Side-chain changes in a nanobody designed against lysozyme

The starting design was a 125-residue nanobody, modelled against a lysozyme from Enterobacteriaceae with its CDR3 loop supplying much of the interface. All structures and effects described here were computed predictions, untested by experiment.

Target sequence: MELKERLKIYEGTKEYQAKFKYFRDGKFYPYADSLGKMTVGYGHLIKQGEDYSKGLTEEEADKLLSKDLANAVLQVQSLGIDVPSDWNDFLILMTFQLGINGVKNFKKMIAALNEKNYREAVLQAQDSKWNAQTPFRVRDMVSHLINK

Starting nanobody: QVQLQESGGGLVQAGGSLRLSCAASGRIGIIYLMGWYRQAPGKEREFVATINIVGITNYADSVKGRFTISRDNAKNTVYLQMNSLKPEDTAVYYCAASSFPRIPPFELRRGSYYWGQGTQVTVSS

Numbering runs sequentially along each chain and follows no antibody scheme. All three CDRs converged on the target loop bearing Ser34 and Leu35. The binder's Arg102 formed a salt bridge with target Asp33, and its Phe106 sat among the target aromatics Tyr16, Phe20, Tyr22 and Tyr31. Each variant was built from and compared with the current lead, initially this design.

The first variant, S98T/E107I, changed two CDR3 residues that had no lasting target contact. It outperformed the start in silico and became the current lead. Thr98 hydrogen-bonded to target Gln133, while Ile107 grazed target Tyr10, Glu11 and Gly12. The new bond may have contributed, as may removing a negative charge near Glu11.

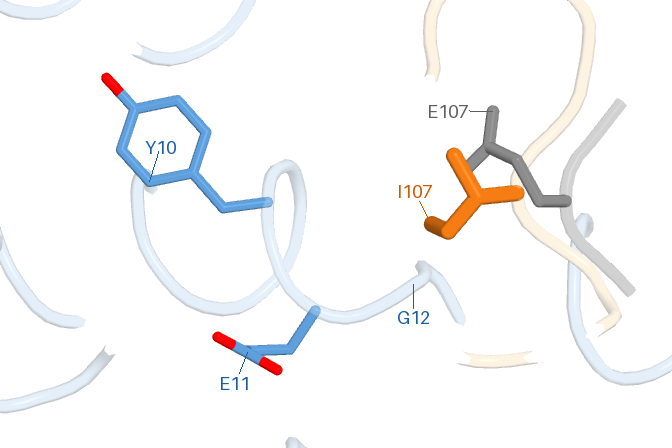
E107I near target Tyr10, Glu11 and Gly12, with the old side chain gray, the new one orange and target residues blue. In every panel, a dashed line is a polar contact in that particular model; only those that persist from model to model count as bonds in the text.

F100L/Y114V replaced two CDR3 aromatics: Phe100 lay against target Gln97, Leu98, Trp130 and Gln133, and Tyr114 hydrogen-bonded to Gln133. The pair was predicted to diminish binding. Leu100 kept a backbone bond to target Ser34 but packed only against Gln133 and Thr134, and Val114 hardly reached Gln133. The smaller side chains probably covered this surface less well.

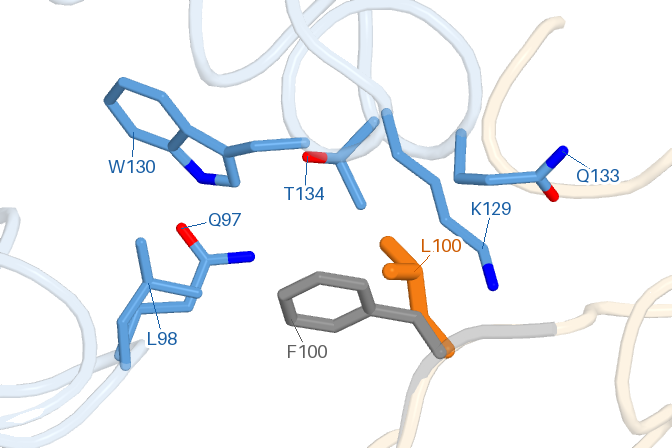
F100L beside target Gln97, Leu98, Trp130 and Gln133.

I53S/F106I altered CDR2's Ile53, which rested on target Leu35, and Phe106 in the target's aromatic cluster. It underperformed badly in silico. No reliable pose emerged, so any explanation is tentative, but both changes removed nonpolar surface.

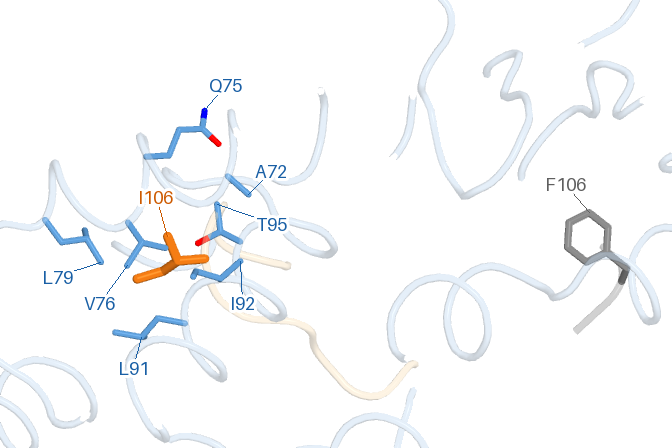
F106I, with the variant laid onto the earlier design's pose and target Gln75, Val76, Leu79 and Ile92 drawn.

In I56N/R109D, CDR2's Ile56 had touched target Ala32, whereas CDR3's Arg109 had no steady partner in the current lead. These changes were predicted to boost binding greatly and were carried forward. Asn56 still met Ala32, and Asp109 brushed target Tyr16. Binder Thr50 gained packing with target Phe20, and binder Arg110 bonded to the backbone of target Ile9. The benefit may therefore have been indirect, and neither change can be credited alone.

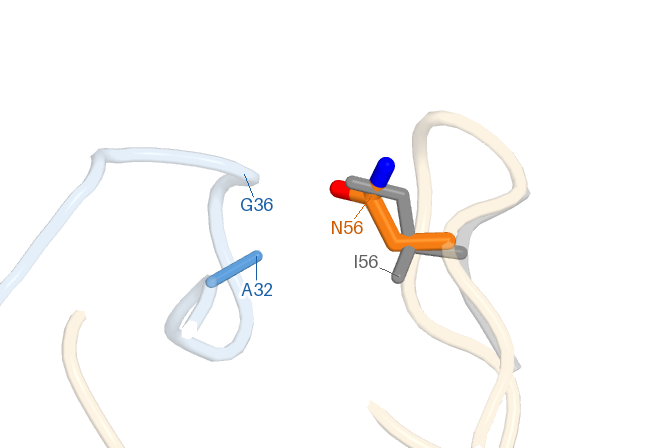
I56N next to target Ala32 and Gly36.

F100S/F106I removed the ring lying against target Leu98 and Trp130 along with the ring in the aromatic cluster. This was expected to hurt severely. Ser100 made hydrogen bonds but lost the packing. Ile106 kept only target Phe20 as a packing partner and added a backbone bond to Tyr16. Polar contacts apparently could not replace broad aromatic surfaces.

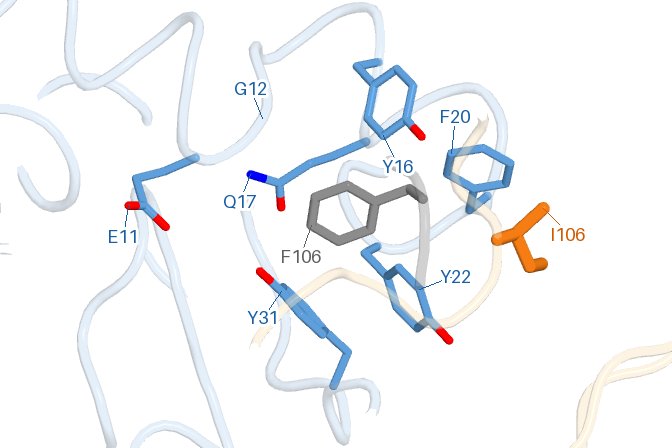
F106I among target Tyr16, Phe20, Tyr22 and Tyr31.

R102H/F106L paired another change at Phe106 with one at Arg102, which engaged target Asp33, Thr39 and Leu45. Predicted binding diminished sharply, and the nanobody could not be placed with confidence. Histidine, shorter and mostly neutral, would probably forfeit the salt bridge, though the lost ring could also have been responsible.

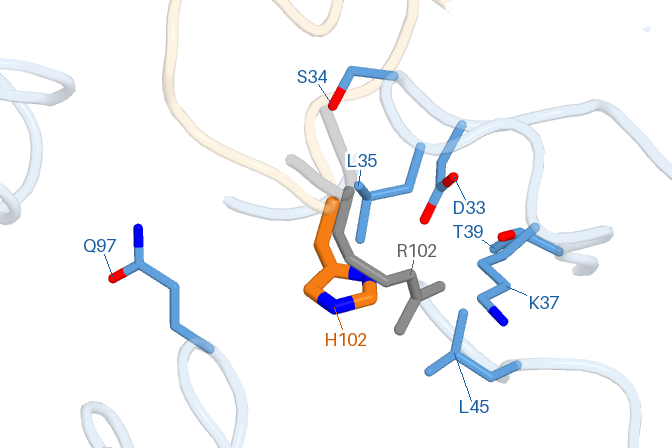
R102H near target Asp33, Thr39 and Leu45.

Y32W/R110K changed CDR1's Tyr32, which lay on target Ser34 and Leu35, and CDR3's Arg110, which touched target Tyr16 and bonded to the Ile9 backbone. In silico it underperformed by a wide margin. Both new residues kept their packing, but the Ile9 bond disappeared, as did binder Ser112's contact with target Pro135. Lysine's smaller charged group or tryptophan's bulk may have fitted poorly, although these modest differences hardly explain so large a drop.

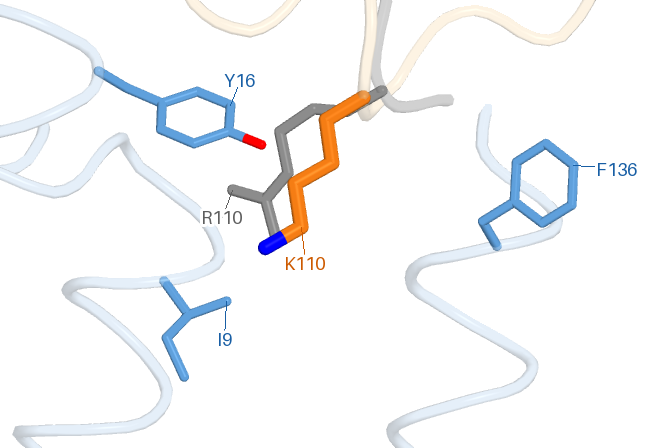
R110K with target Ile9, Tyr16 and Phe136.

I107D/R110T replaced the same arginine together with Ile107, which skimmed target Tyr10 and Gly12. The combination was expected to hurt greatly. Neither new residue held a steady contact. Threonine was probably too short to reach arginine's partners, and aspartate returned a negative charge to the vicinity of target Glu11.

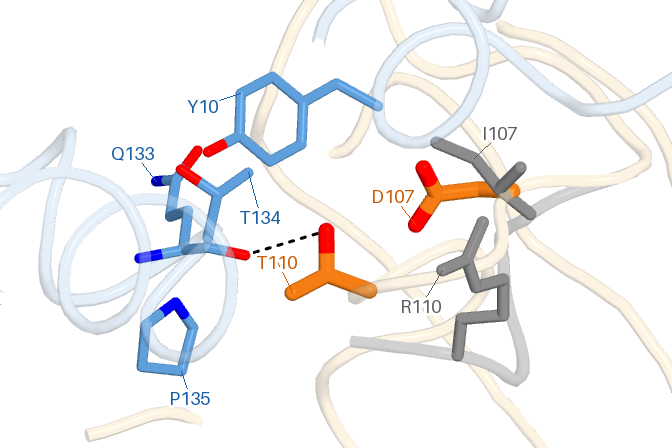
I107D/R110T, with the old binder laid onto the new pose and target Tyr10, Gln133, Thr134 and Pro135 drawn.

N58F/F100D involved CDR2's Asn58, hydrogen-bonded to target Tyr22, and Phe100 on the target's Leu98 and Trp130 patch. It underperformed the current lead in silico. Phe58 still touched target Phe20 and Tyr22 but lacked the hydrogen bond, and Asp100 packed only against target Thr134. A small, charged group likely suited that nonpolar patch poorly.

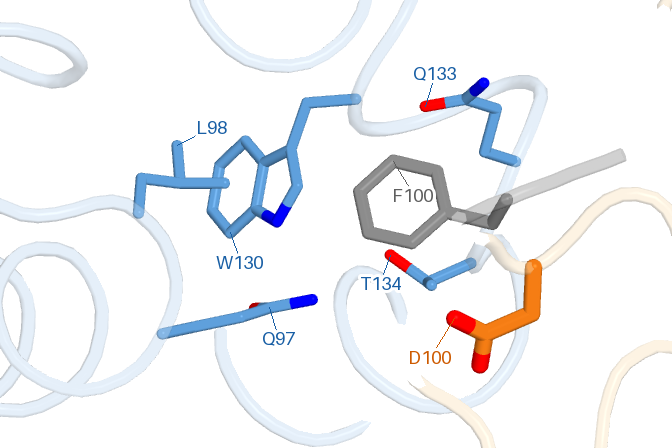
F100D beside target Leu98, Trp130, Gln133 and Thr134.

Next came I53R/S112G, where Ile53 had contacted target Leu35 and CDR3's Ser112 had contacted target Pro135. Binding was predicted to diminish. Arg53 only brushed target Ser34, and Gly112 scarcely met Pro135, although binder Tyr113 gained contact with target Thr134. Losing the hydrophobic pairing with Leu35 was a plausible cost.

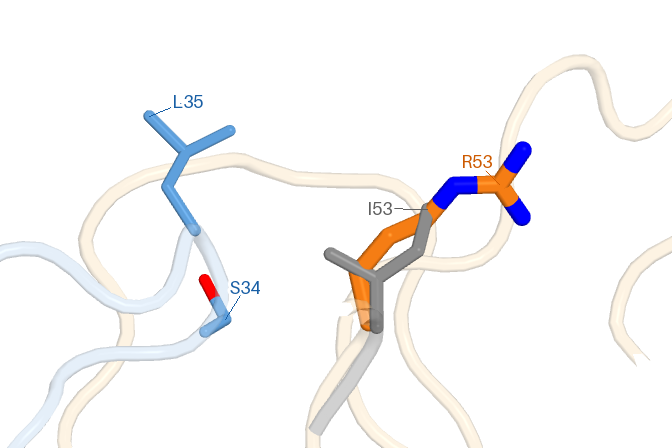
I53R next to target Ser34 and Leu35.

N56S/F106I shortened Asn56, which touched target Ala32, and exchanged the ring in the aromatic cluster for a branched chain. The changes were expected to hurt substantially. Ser56 lost Ala32, while Ile106 bonded through its backbone to target Tyr16 and packed against Phe20 alone. Isoleucine seemed unable to span the cluster as a flat ring did.

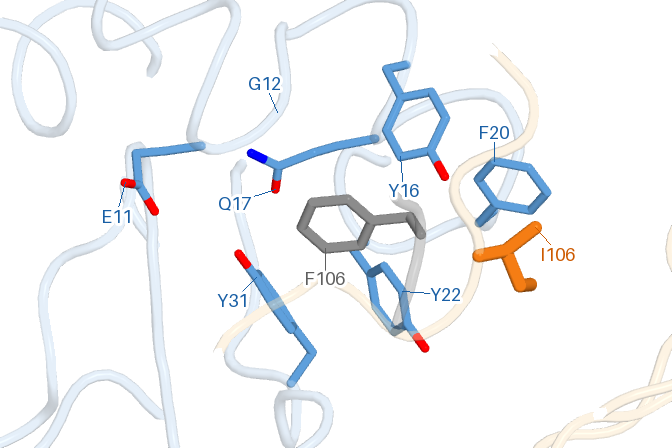
F106I with target Gly12, Tyr16, Gln17, Phe20, Tyr22 and Tyr31.

S99I/R102T replaced CDR3's Ser99, hydrogen-bonded to target Gln133, and Arg102, the partner of target Asp33. This variant heavily underperformed in silico and gave no trustworthy pose. Chemistry suggests a reason: isoleucine has no hydroxyl, and threonine has neither arginine's charge nor its reach.

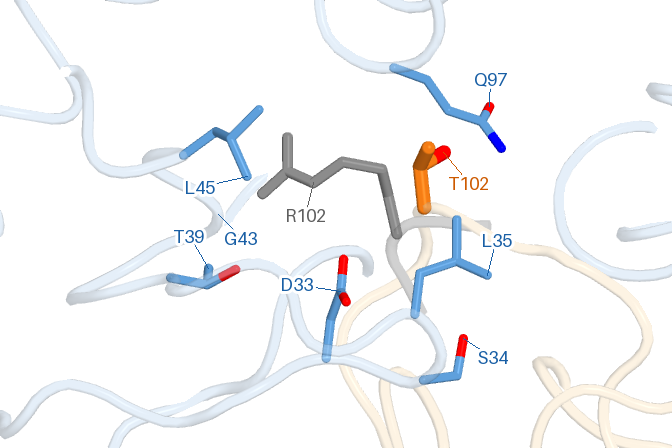
R102T near target Asp33, Ser34, Thr39 and Leu45.

I53S/F106I was then applied to the current lead, in which the old residues still met target Leu35 and the aromatic cluster. It was again predicted to diminish binding greatly, with no dependable placement. The intervening I56N/R109D evidently did not compensate.

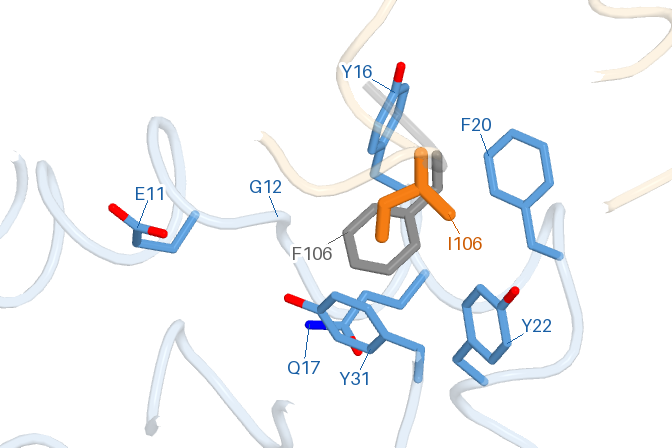
F106I amid target Tyr16, Gln17, Phe20, Tyr22 and Tyr31.

Within CDR2, N52L/N56E changed Asn52, which hydrogen-bonded to the backbone of target Asp33, and Asn56 beside target Ala32. It was expected to hurt markedly. Leu52 stayed against target Ser34 without that bond, Glu56 found no steady partner, and binder Ile53 lost target Leu35. Leucine's side chain cannot hydrogen-bond, which may have loosened the loop.

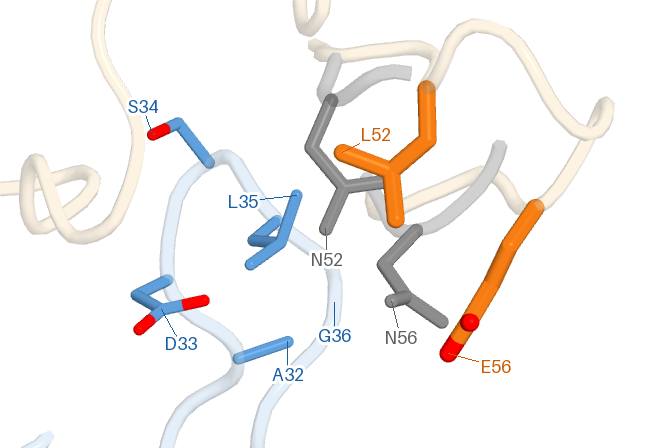
N52L/N56E along target Ala32, Asp33, Ser34 and Leu35.

S99T/S112G altered the serines that bonded to target Gln133 and rested on target Pro135. The pair was expected to help, and this variant became the current lead. Thr99 kept the Gln133 bond and added one through its backbone, while Gly112 lightly touched target Pro135 and Phe136. Binder Ile53 regained a backbone bond to target Ser34 and binder Tyr113 met target Thr134, though binder Arg110 lost its bond to target Ile9. Branched threonine may have steadied the loop while glycine let it adjust. S112G had fared differently alongside I53R, so the accompanying change mattered.

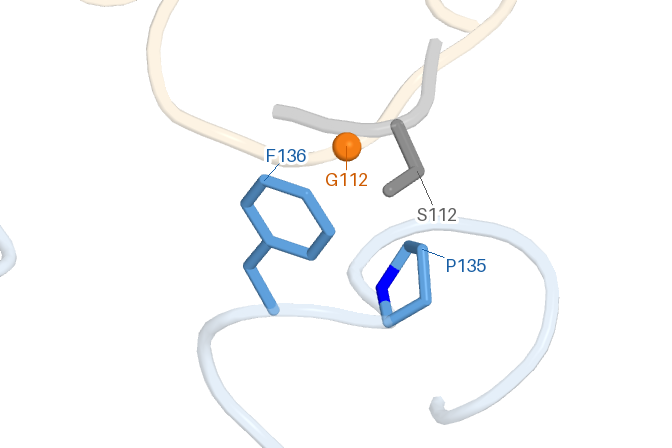
S112G beside target Pro135 and Phe136.

N52S/P104G shortened Asn52, bonded to target Asp33, and removed CDR3's Pro104, which lay against target Tyr31. Predicted binding diminished steeply. Ser52 lost the bond, Gly104 barely reached Tyr31, and binder Tyr32, Leu33 and Ile53 lost contacts with target Ser34. Serine was perhaps too short, and glycine may have slackened a loop that proline had stiffened.

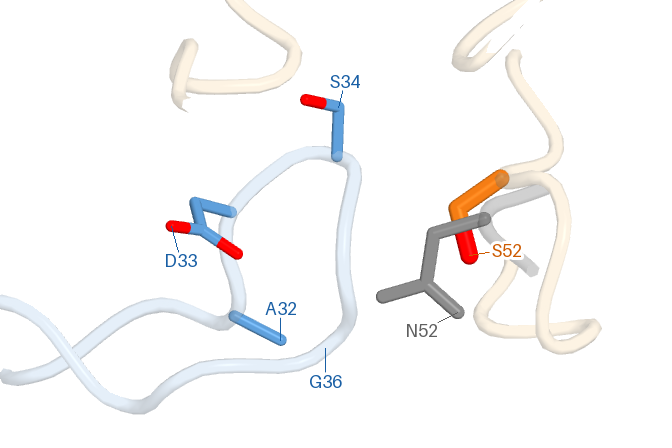
N52S near target Ala32, Asp33 and Ser34.

G112I/Y113H changed Gly112, at the edge of target Pro135 and Phe136, and Tyr113, which lay on target Gln133 and Thr134. It greatly underperformed in silico. Both replacements made only glancing contacts. Isoleucine may have restricted the backbone, and histidine offered a smaller ring for packing.

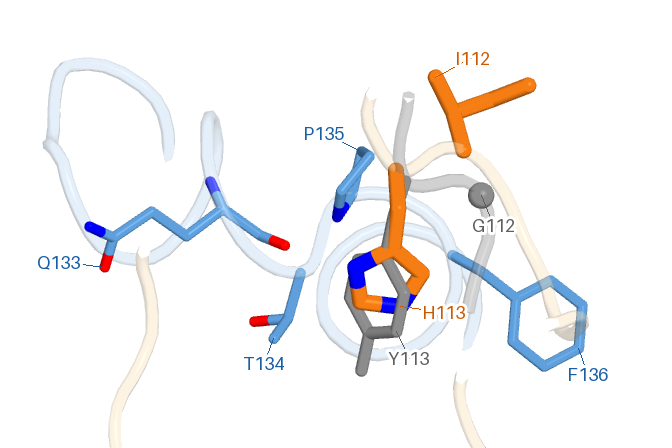
G112I/Y113H with target Gln133, Thr134, Pro135 and Phe136.

F106E/I107D put acids in place of Phe106, in the aromatic cluster, and Ile107, which grazed target Tyr10, Gly12 and Tyr16. This was expected to hurt severely, and the pose was uncertain. Burying a charge among aromatic rings is costly, and target Glu11 might have repelled both acids.

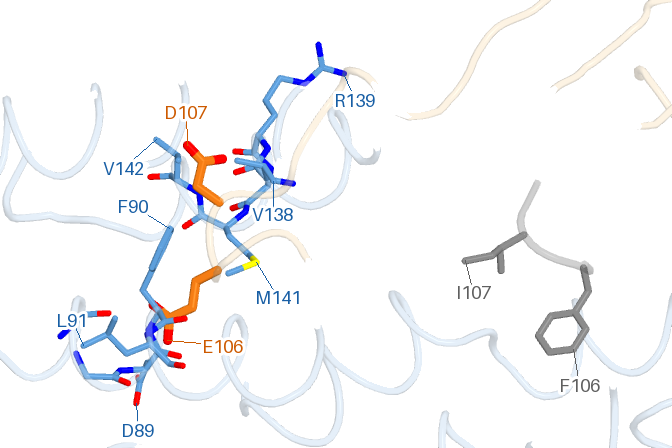
F106E/I107D, with the variant laid onto the earlier design's pose and target Asp89, Phe90, Arg139 and Met141 drawn.

The best design overall carried I56N/S98T/S99T/E107I/R109D/S112G. It far outperformed the start in silico, and its interface was predicted with confidence.

Final sequence: QVQLQESGGGLVQAGGSLRLSCAASGRIGIIYLMGWYRQAPGKEREFVATINIVGNTNYADSVKGRFTISRDNAKNTVYLQMNSLKPEDTAVYYCAATTFPRIPPFILDRGGYYWGQGTQVTVSS

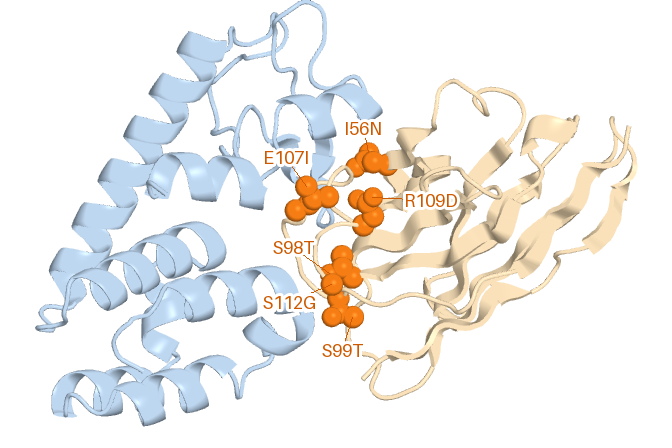
The whole final complex, with the target pale blue, the binder pale orange and side chains that differ from the start as orange spheres.

For this target, the predictions favored a binder anchored through CDR3: Phe106 in the aromatic cluster, Phe100 against target Leu98 and Trp130, and a long, positive Arg102 reaching target Asp33. They also favored supporting binder residues, namely an amide at 52 for the target backbone, a hydrophobic side chain at 53 for target Leu35, proline at 104, arginine at 110 and tyrosines at 32 and 113.

Predicted gains came around those anchors, with threonines at 98 and 99 near target Gln133, asparagine at 56, an uncharged isoleucine at 107, aspartate at 109 and glycine at 112. Because changes came in pairs, each single-position preference remains an inference. The predictions argued against smaller or acidic replacements for Phe100 and Phe106, against shortening Arg102 or Arg110, and against giving up the binder's hydrogen bonds around target Asp33 and Ser34.